Engineer: The target is bacterial small ribosomal subunit protein bS6. Target sequence: MPLYETMLIARQDLSPAQVDELAAGYAKIITDGDGTVLKTDNWGLKTLGYRIQKNKKGHYVLFNFDTQSPALLEMERLMRLSEDVLRYISVKVDAFAVEEEEPETTDEKKEAA
The binder is a small three-helix protein. Starting sequence: EEEPRKEFREFLERMKKAAAKLLENAEEFDDYEDLFDAIEKLIEAGRREFKKLYKKFDDREFAREAYIEFFELAIEAQDRVLRQ

This is the structural model for those sequences.
Amino acid sequence: MPLYETMLIARQDLSPAQVDELAAGYAKIITDGDGTVLKTDNWGLKTLGYRIQKNKKGHYVLFNFDTQSPALLEMERLMRLSEDVLRYISVKVDAFAVEEEEPETTDEKKEAA
Amino acid sequence: EEEPRKEFREFLERMKKAAAKLLENAEEFDDYEDLFDAIEKLIEAGRREFKKLYKKFDDREFAREAYIEFFELAIEAQDRVLRQ
């Protein structure tokens, strides 16, 4: 199945608990579509850097998904409609940047014979 | 760490220029689907190169900031295609 890195930027006003609920809701969409959520990593409240000269902030959440595109597209559709999501993007990847030890590499040590 | 950070800034500039080149030549594409696909492939290729750079950063906070900069550059490139 394809691998994706998705970055979600949520409204500054949300509490940490609300951000966790928001992230869990999107992860559930992936699992409901028979995908796998390999990582949900809340990077916390950070200053928005993109085309903003004012010091505005957002909650950055990184997801690592192993999923087919229909589930990803449905999640993105809901993110697009949400009042709590400022920005999002998913990038199809061959290996995750943050995780060096992909399942593929882990399997090879077990087969040494 | 000076060299990984310099490589990253040079990488971002190369991506910005490549995206700008595609957008400047938008009329040469048969339709916007082809342009959007070209931008997506550029982002995917850049992400593979970014992964190699990300491993070189010692400072975890800088590495996250660099990834955010890459991510936001990718969003801007896609937004510009959609505004075409």

Analyst: The structures, and the changes in binding read from them, come from a prediction model's view of each variant's interface; nothing here is measured.

Engineer: Round one puts three substitutions on helix 3: Glu61 to Gln, Glu76 to Met and Gln78 to Phe. Would they hurt how this binder sticks to the target?

Analyst: No, likely no real effect, so the running best stays as it is. Glu61 gives up its salt bridge with the target's Lys46, and Gln61 finds no lasting partner. Met76 now rests against the target's Tyr50, which Glu76 only brushed, and Phe78 keeps Gln78's place against the target's Ile89. Perhaps the added nonpolar contact offsets the lost charge pair.

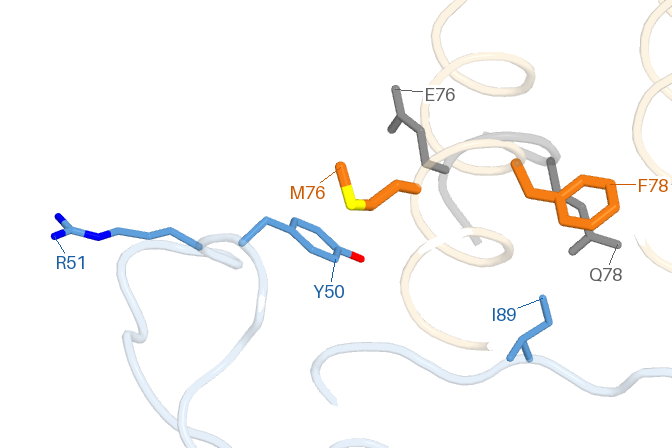
Glu76 to Met and Gln78 to Phe, with the old side chains gray, the new ones orange and the target's Tyr50, Arg51 and Ile89 blue. Only one of the repeated predictions is pictured each time, with dashes for its possible hydrogen bonds; only those that persist from model to model count as bonds in the text.

Engineer: Hey, Leu35 to Met with Glu44 to Tyr, both on helix 2: good idea or bad idea for binding?

Analyst: Bad idea; predicted binding drops, and the running best is unchanged. Residue 35 touches nothing on the target before or after. Glu44 only grazes the target's Val91 and Lys92, while Tyr44 lies against Lys92 and hydrogen-bonds to Asp94. Those look like gains, so the contacts don't explain the loss.

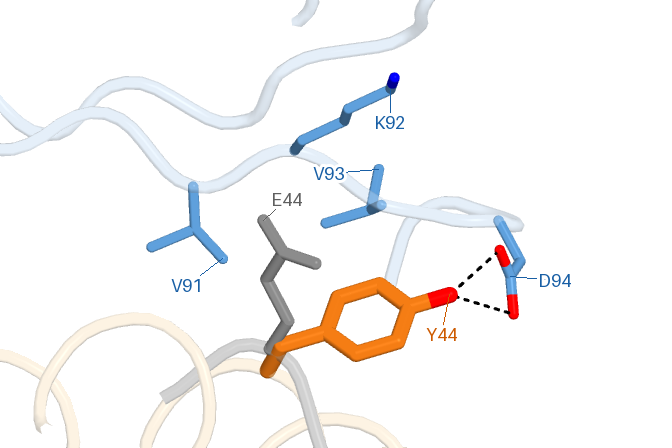
Glu44 to Tyr, shown with the target's Val91, Lys92, Val93 and Asp94.

Engineer: How does Glu44 to Tyr change affinity when it comes with two helix 3 substitutions, Ile68 to Val and Glu76 to Lys?

Analyst: It probably lowers it, so this set is dropped too. Tyr44 sits on the target's Lys92 again, and Val68 keeps all of Ile68's neighbors: the target's Trp43, Lys46 and Tyr60. Lys76 settles on the target's Tyr50. Elsewhere, the binder's Arg47 loses its hydrogen bond to the backbone of the target's Ala95, and its Arg83 ends up near the target's Arg87. Two positive charges that close should repel, which may be part of the cost.

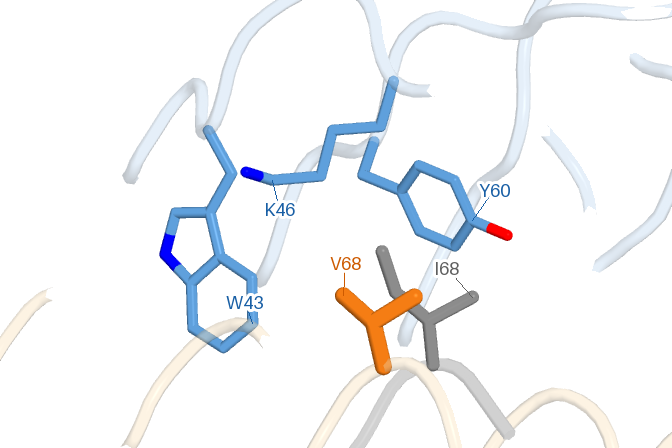
Ile68 to Val, shown with the target's Trp43, Lys46 and Tyr60.

Engineer: Staying on helix 3, would Arg64 to Gly plus Phe71 to Leu hurt how the binder sticks to the target?

Analyst: Yes, it's predicted to hurt, and badly. The running best holds. Arg64 pairs with the target's Asp41 and lies on its Trp43; Phe71 sits against the target's Met7 and Ile89. With both changed, the model can't place the binder reliably, so there are no new contacts to read. Glycine has no side chain to replace arginine's, and leucine lacks the aromatic ring, but the round can't say which matters more.

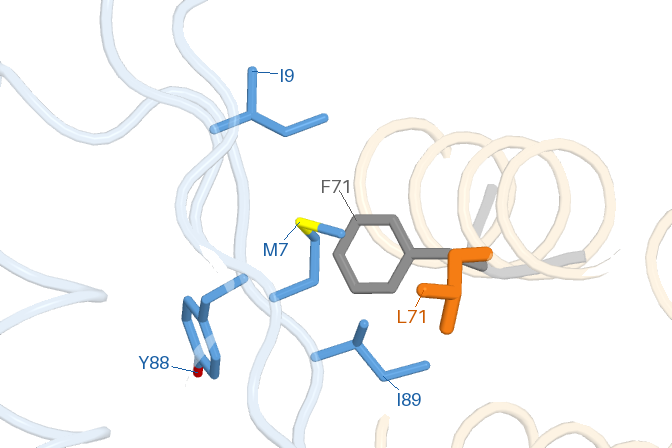
Phe71 to Leu, shown with the target's Met7, Ile9, Tyr88 and Ile89.

Engineer: Hey, Arg64 to Val, Ala74 to Trp and Ile75 to Gln, all on helix 3: good idea or bad idea for binding?

Analyst: Bad idea; predicted binding falls steeply, and the substitutions are discarded. Val64 can't form Arg64's salt bridge with the target's Asp41. Ala74 is a small residue just brushing the target's Ile89, and Trp is far bulkier. Ile75 rests on the target's Arg87 and Ile89, where Gln is more polar. Any of these could contribute, but the binder's placement becomes uncertain and nothing separates them.

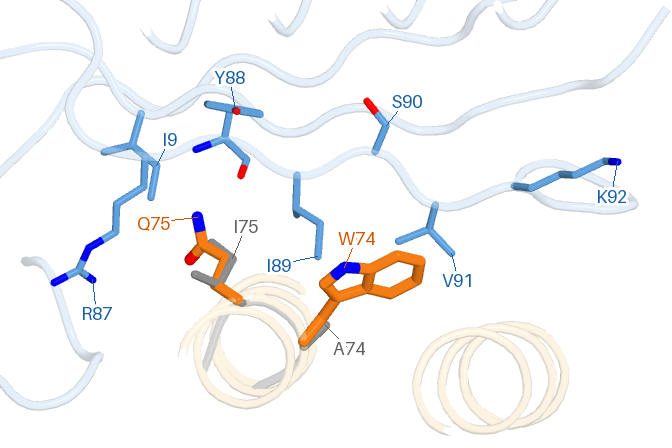
Ile75 to Gln and Ala74 to Trp, laid onto the earlier design's pose, with the target's Ile9, Arg87, Tyr88, Ile89, Ser90, Val91 and Lys92.

Engineer: How do Tyr67 to Asn and Phe71 to His, also on helix 3, change affinity for the target?

Analyst: They probably lower it by a wide margin, so the running best stands. Tyr67 hydrogen-bonds to the target's Glu5 and covers its Trp43 and Leu62, while Phe71 sits on Met7 and Ile89. Asn is smaller and has no ring, and His is more polar than Phe. Losing nonpolar cover at both places may be the trouble, though the model offers no trustworthy pose to check.

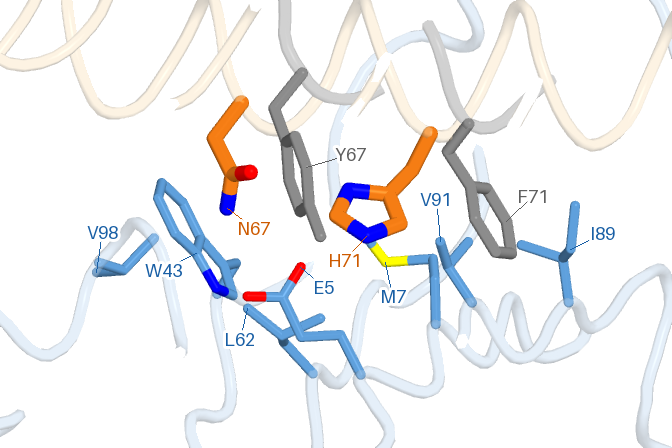
Phe71 to His and Tyr67 to Asn, shown with the target's Glu5, Met7, Trp43, Leu62, Ile89, Val91 and Val98.

Engineer: Would Phe71 to Lys, Glu76 to Ile and Asp79 to Trp hurt how this binder sticks to the target?

Analyst: Yes, a large loss is predicted, and the set is rejected. Lys71 would bring a positive charge to the nonpolar spot Phe71 fills beside the target's Met7 and Ile89, a plausible reason for the drop. Glu76 and Asp79 each make only slight contact with the target's Tyr50, so they have less to lose, but their replacements aren't cleared either. The predicted position of the binder is again unreliable.

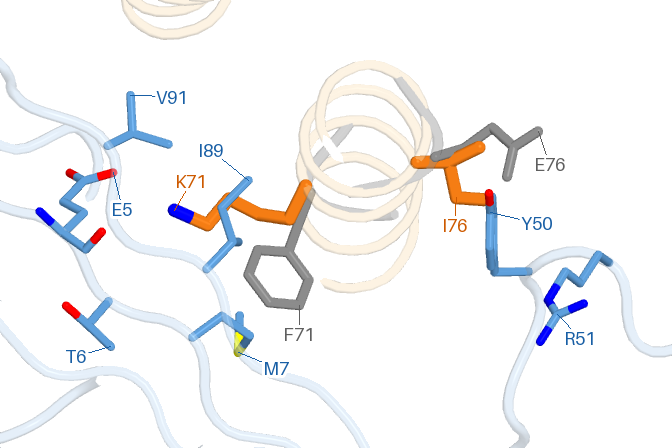
Phe71 to Lys and Glu76 to Ile, laid onto the earlier design's pose, with the target's Glu5, Thr6, Met7, Tyr50, Arg51, Ile89 and Val91.

Engineer: Hey, Ala74 to Leu, Glu76 to Val and Asp79 to Gln: good idea or bad idea for binding?

Analyst: Bad idea; predicted binding drops sharply, and the running best remains. All three original residues touch the target only lightly: Ala74 at Ile89, the other two at Tyr50. The old contacts therefore don't explain so large a loss, and the new pose is too uncertain to help. Leu's extra bulk at position 74 is one possible cause.

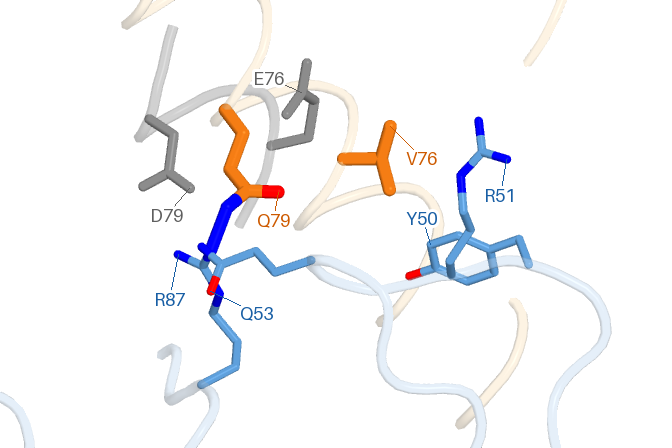
Asp79 to Gln and Glu76 to Val, shown with the target's Tyr50, Arg51, Gln53 and Arg87.

Engineer: How do Arg64 to Gln and Tyr67 to His change affinity for the target?

Analyst: They probably raise it, and both carry forward into a new running best. Gln64 gives up the salt bridge with the target's Asp41 but stays on Trp43 and hydrogen-bonds to Lys46. His67 keeps everything Tyr67 had: the hydrogen bond to Glu5 and the contact with Trp43 and Leu62. A neutral polar side chain probably suits the neighborhood of positively charged Lys46 better than arginine does. The two substitutions can't be credited separately.

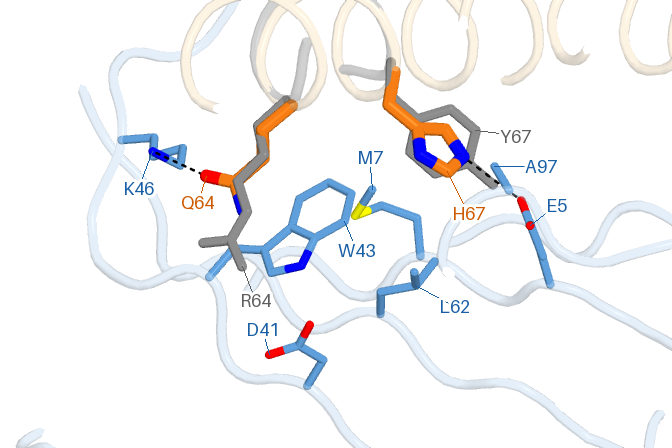
Tyr67 to His and Arg64 to Gln, shown with the target's Glu5, Met7, Asp41, Trp43, Lys46, Leu62 and Ala97.

Engineer: On that new design, would Phe71 to Lys, Ala74 to Tyr and Gln78 to Ala hurt binding to the target?

Analyst: Yes, it's predicted to hurt a great deal, so none is kept. Phe71 now reaches the target's Glu5, Met7, Ile89 and Val91, mostly nonpolar company that a lysine's charge should suit poorly. Ala78 is also too small to replace much of Gln78's contact with Ile89, and Tyr74 adds bulk. The model gives no dependable placement, so the blame stays shared.

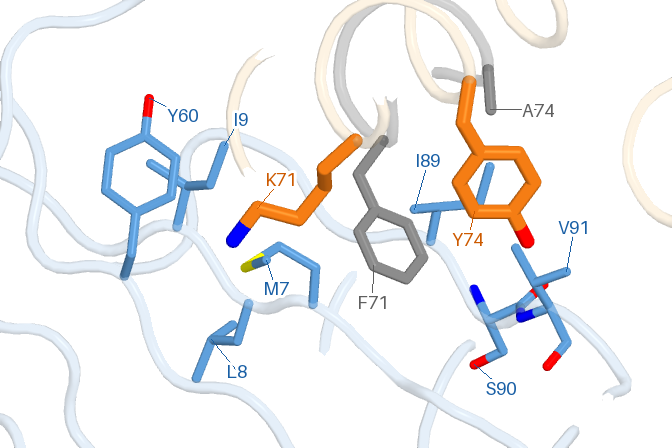
Phe71 to Lys and Ala74 to Tyr, laid onto the earlier design's pose, with the target's Met7, Leu8, Ile9, Tyr60, Ile89, Ser90 and Val91.

Engineer: Hey, Gln64 to Phe and His67 to Ile: good idea or bad idea for binding?

Analyst: Bad idea; predicted binding drops far, and Gln64 and His67 stay. Here the new contacts are readable. Phe64 and Ile67 both still lie on the target's Trp43, but the hydrogen bonds to Lys46 and Glu5 are gone, as is the contact with Leu62. Nonpolar side chains can't satisfy those charged target residues, which likely accounts for some of the loss.

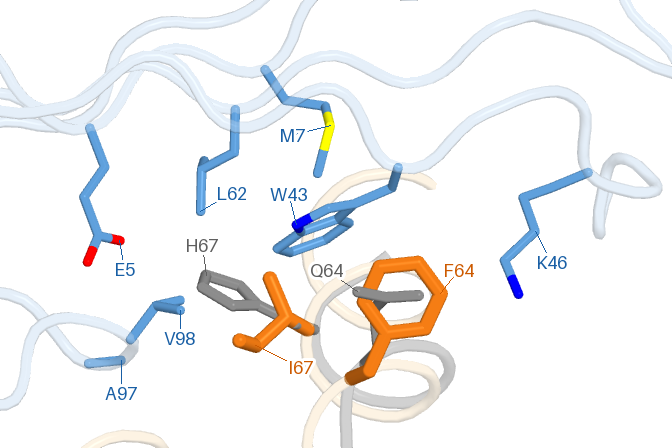
His67 to Ile and Gln64 to Phe, shown with the target's Glu5, Met7, Trp43, Lys46, Leu62, Ala97 and Val98.

Engineer: How does Phe11 to Leu on helix 1, with Ile75 to Tyr on helix 3, change affinity for the target?

Analyst: It probably lowers it, so the running best is kept. Residue 11 doesn't touch the target in either version. Tyr75 holds on to the target's Arg87 and Ile89 but loses Tyr88. Farther off, the binder's Ile43 and Arg47 both come away from the target's Val91, and its Glu44 lies near Asp94, where two negative charges should repel. Those changes may outweigh what Tyr75 keeps.

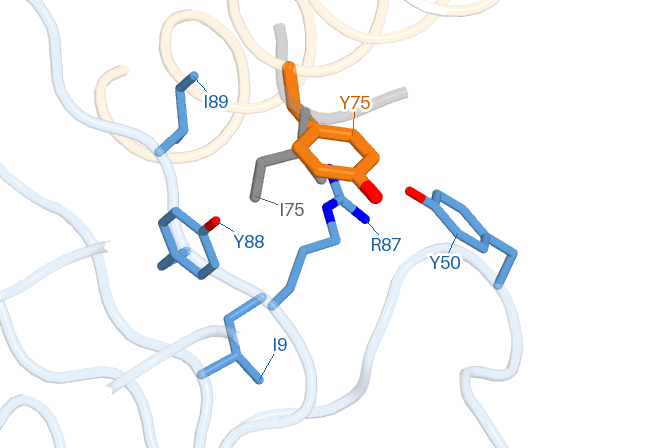
Ile75 to Tyr, shown with the target's Ile9, Tyr50, Arg87, Tyr88 and Ile89.

Engineer: Would Arg48 to Tyr on helix 2 and Ala74 to Glu on helix 3 hurt how the binder sticks to the target?

Analyst: Yes, a severe loss is predicted, and both are dropped. Arg48 is only lightly in touch with the target's Asp94, and Tyr48 has no stable contact. Glu74 merely skims Ile89, as Ala74 did. Yet the whole binder shifts, and Arg47 loses its salt bridge with the target's Glu5. A charged residue facing nonpolar Ile89 may be unwelcome, but the round doesn't isolate it.

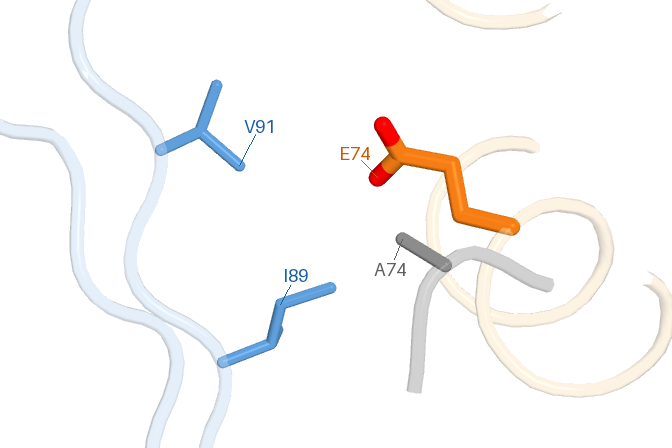
Ala74 to Glu, shown with the target's Ile89 and Val91.

Engineer: Hey, Arg47 to His on helix 2, with Glu72 to Leu and Ile75 to Tyr on helix 3: good idea or bad idea for binding?

Analyst: Good idea; predicted affinity rises, and all three join the running best. His47 swaps the salt bridge with the target's Glu5 for a hydrogen bond and still touches Val93. Leu72 gives up hydrogen bonds to Tyr60 and the backbone of Gly49, and rests on Leu48 instead. Tyr75 contacts Arg87 and Ile89, just as it did in its losing round, so its partners seem to matter. One possible gain is the nonpolar match between Leu72 and Leu48.

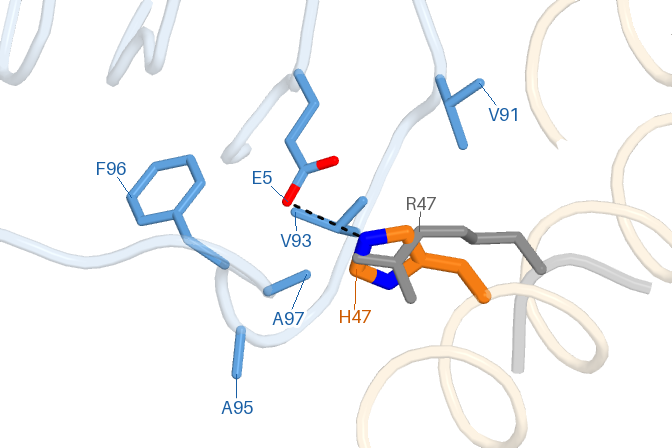
Arg47 to His, shown with the target's Glu5, Val91, Val93, Ala95, Phe96 and Ala97.

Engineer: How do Gln64 to Lys and His67 to Asn change affinity for the target?

Analyst: They probably lower it, so Gln64 and His67 stay once more. Lys64 remains on the target's Trp43 but loses the hydrogen bond to Lys46; two positive charges there should repel. Asn67 trades the bond to Glu5 for one to Tyr60 and no longer covers Leu62. Either loss could matter.

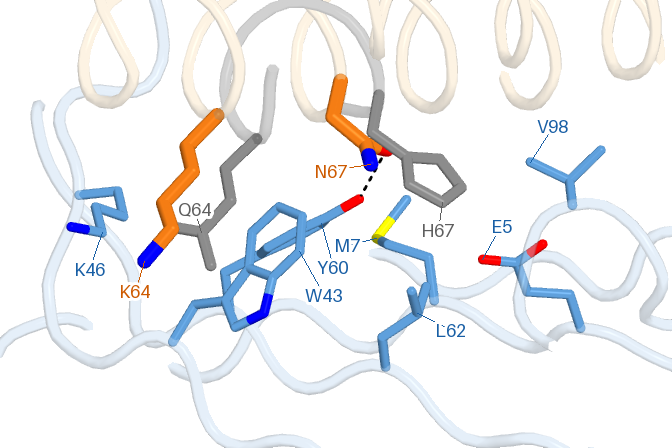
His67 to Asn and Gln64 to Lys, shown with the target's Glu5, Met7, Trp43, Lys46, Tyr60, Leu62 and Val98.

Engineer: Would Ile39 to Trp and another try at Glu44 to Tyr, both on helix 2, hurt how this binder sticks to the target?

Analyst: No, it should help, by the prediction, and both enter the running best. Ile39 has no stable contact, whereas Trp39 lies on the target's Ile89, a sensible nonpolar pairing. Tyr44 spreads over Lys92, Val93 and Asp94, where Glu44 met only Lys92. Since Tyr44 came with losses in two earlier rounds, its benefit may depend on Trp39 or on the other changes made since.

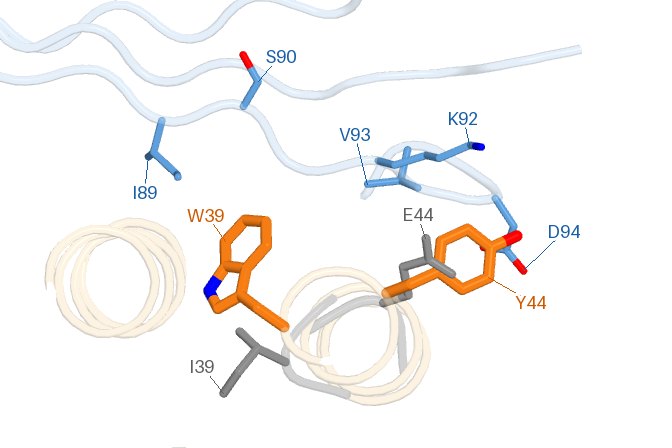
Glu44 to Tyr and Ile39 to Trp, shown with the target's Ile89, Ser90, Lys92, Val93 and Asp94.

Engineer: Hey, Ile43 to Glu on helix 2, with Gln64 to Trp and Tyr75 to Asp on helix 3: good idea or bad idea for binding?

Analyst: Bad idea; predicted binding collapses, and the running best is untouched. Ile43 sits on the target's Val91, and Tyr75 on Arg87 and Ile89, so Glu and Asp each put a negative charge beside a nonpolar residue. Trp64 can't be expected to replace Gln64's hydrogen bond to Lys46 easily. The binder's placement is too uncertain to divide the blame.

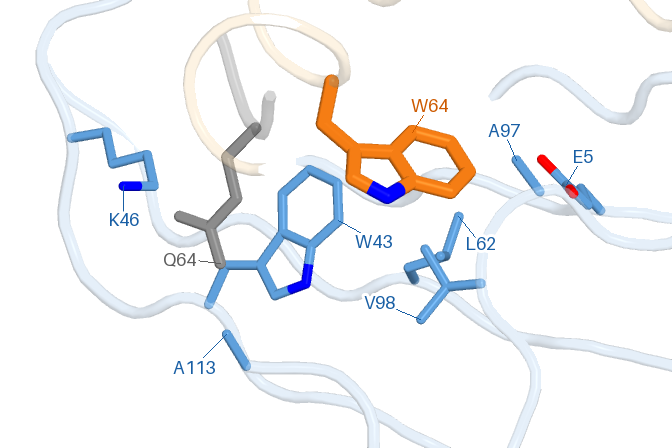
Gln64 to Trp, laid onto the earlier design's pose, with the target's Glu5, Trp43, Lys46, Leu62, Ala97, Val98 and Ala113.

Engineer: How do Ile43 to Arg and Phe50 to Ala on helix 2, plus Glu69 to Asp on helix 3, change affinity for the target?

Analyst: They probably lower it greatly, so all three are rejected. Arg43 still lies on the target's Val91, but Ala50 loses Phe50's contact with Ala97, and residue 69 touches nothing either way. The binder also shifts, pulling Trp39 off Ile89 and His47 off Val93. Losing Phe50's large nonpolar surface may contribute.

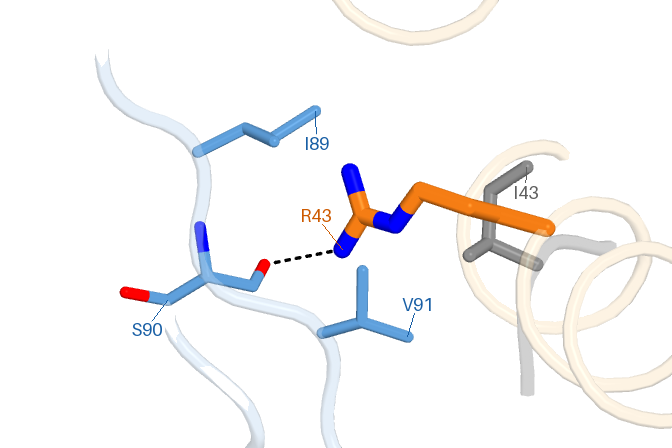
Ile43 to Arg, shown with the target's Ile89, Ser90 and Val91.

Engineer: Which design comes out on top, then?

Analyst: The one holding Trp39, Tyr44, His47, Gln64, His67, Leu72 and Tyr75, predicted to bind far better than the start. Final sequence: EEEPRKEFREFLERMKKAAAKLLENAEEFDDYEDLFDAWEKLIYAGHREFKKLYKKFDDREFAQEAHIEFFLLAYEAQDRVLRQ

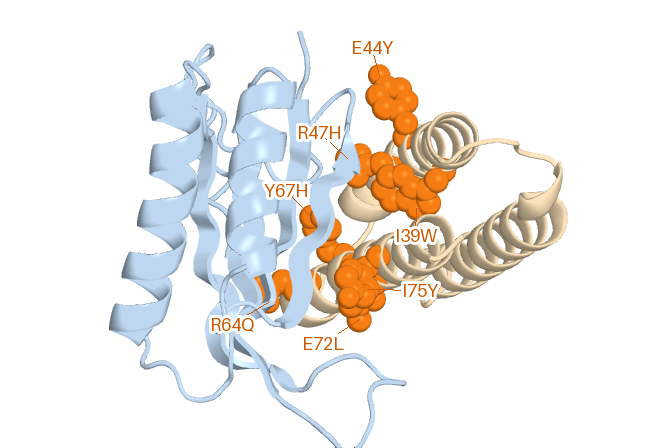
The whole final complex, with the target pale blue, the binder pale orange and the side chains that differ from the start as orange spheres.

Engineer: What does this target want from a binder?

Analyst: The predictions favor a nonpolar center with polar contacts around it. On helix 3, Phe71 is the clearest anchor, set against the target's Met7, Ile89 and Val91: Leu, His and Lys there all come with large losses, though always alongside other substitutions. Position 74 is best left as small Ala, since every larger replacement tried sits in a heavily losing set.

Positions 64 and 67 work as a pair beside the target's Trp43. Gln64 and His67 add hydrogen bonds to Lys46 and Glu5, and the purely nonpolar or lysine-bearing alternatives fare worse. Position 75 favors a side chain that can cover Ile89 and Arg87; Tyr does well only in the right company, and sets with Gln or Asp do badly.

On helix 2, the predictions favor keeping Ile43 on Val91 and Phe50 on Ala97, with Trp39 on Ile89, Tyr44 along Lys92 to Asp94, and His47 by Glu5. The things to avoid are charge facing Ile89 or Val91, and like charges placed near Lys46, Arg87 or Asp94. Most substitutions were tested in groups, so these are leanings to test one at a time.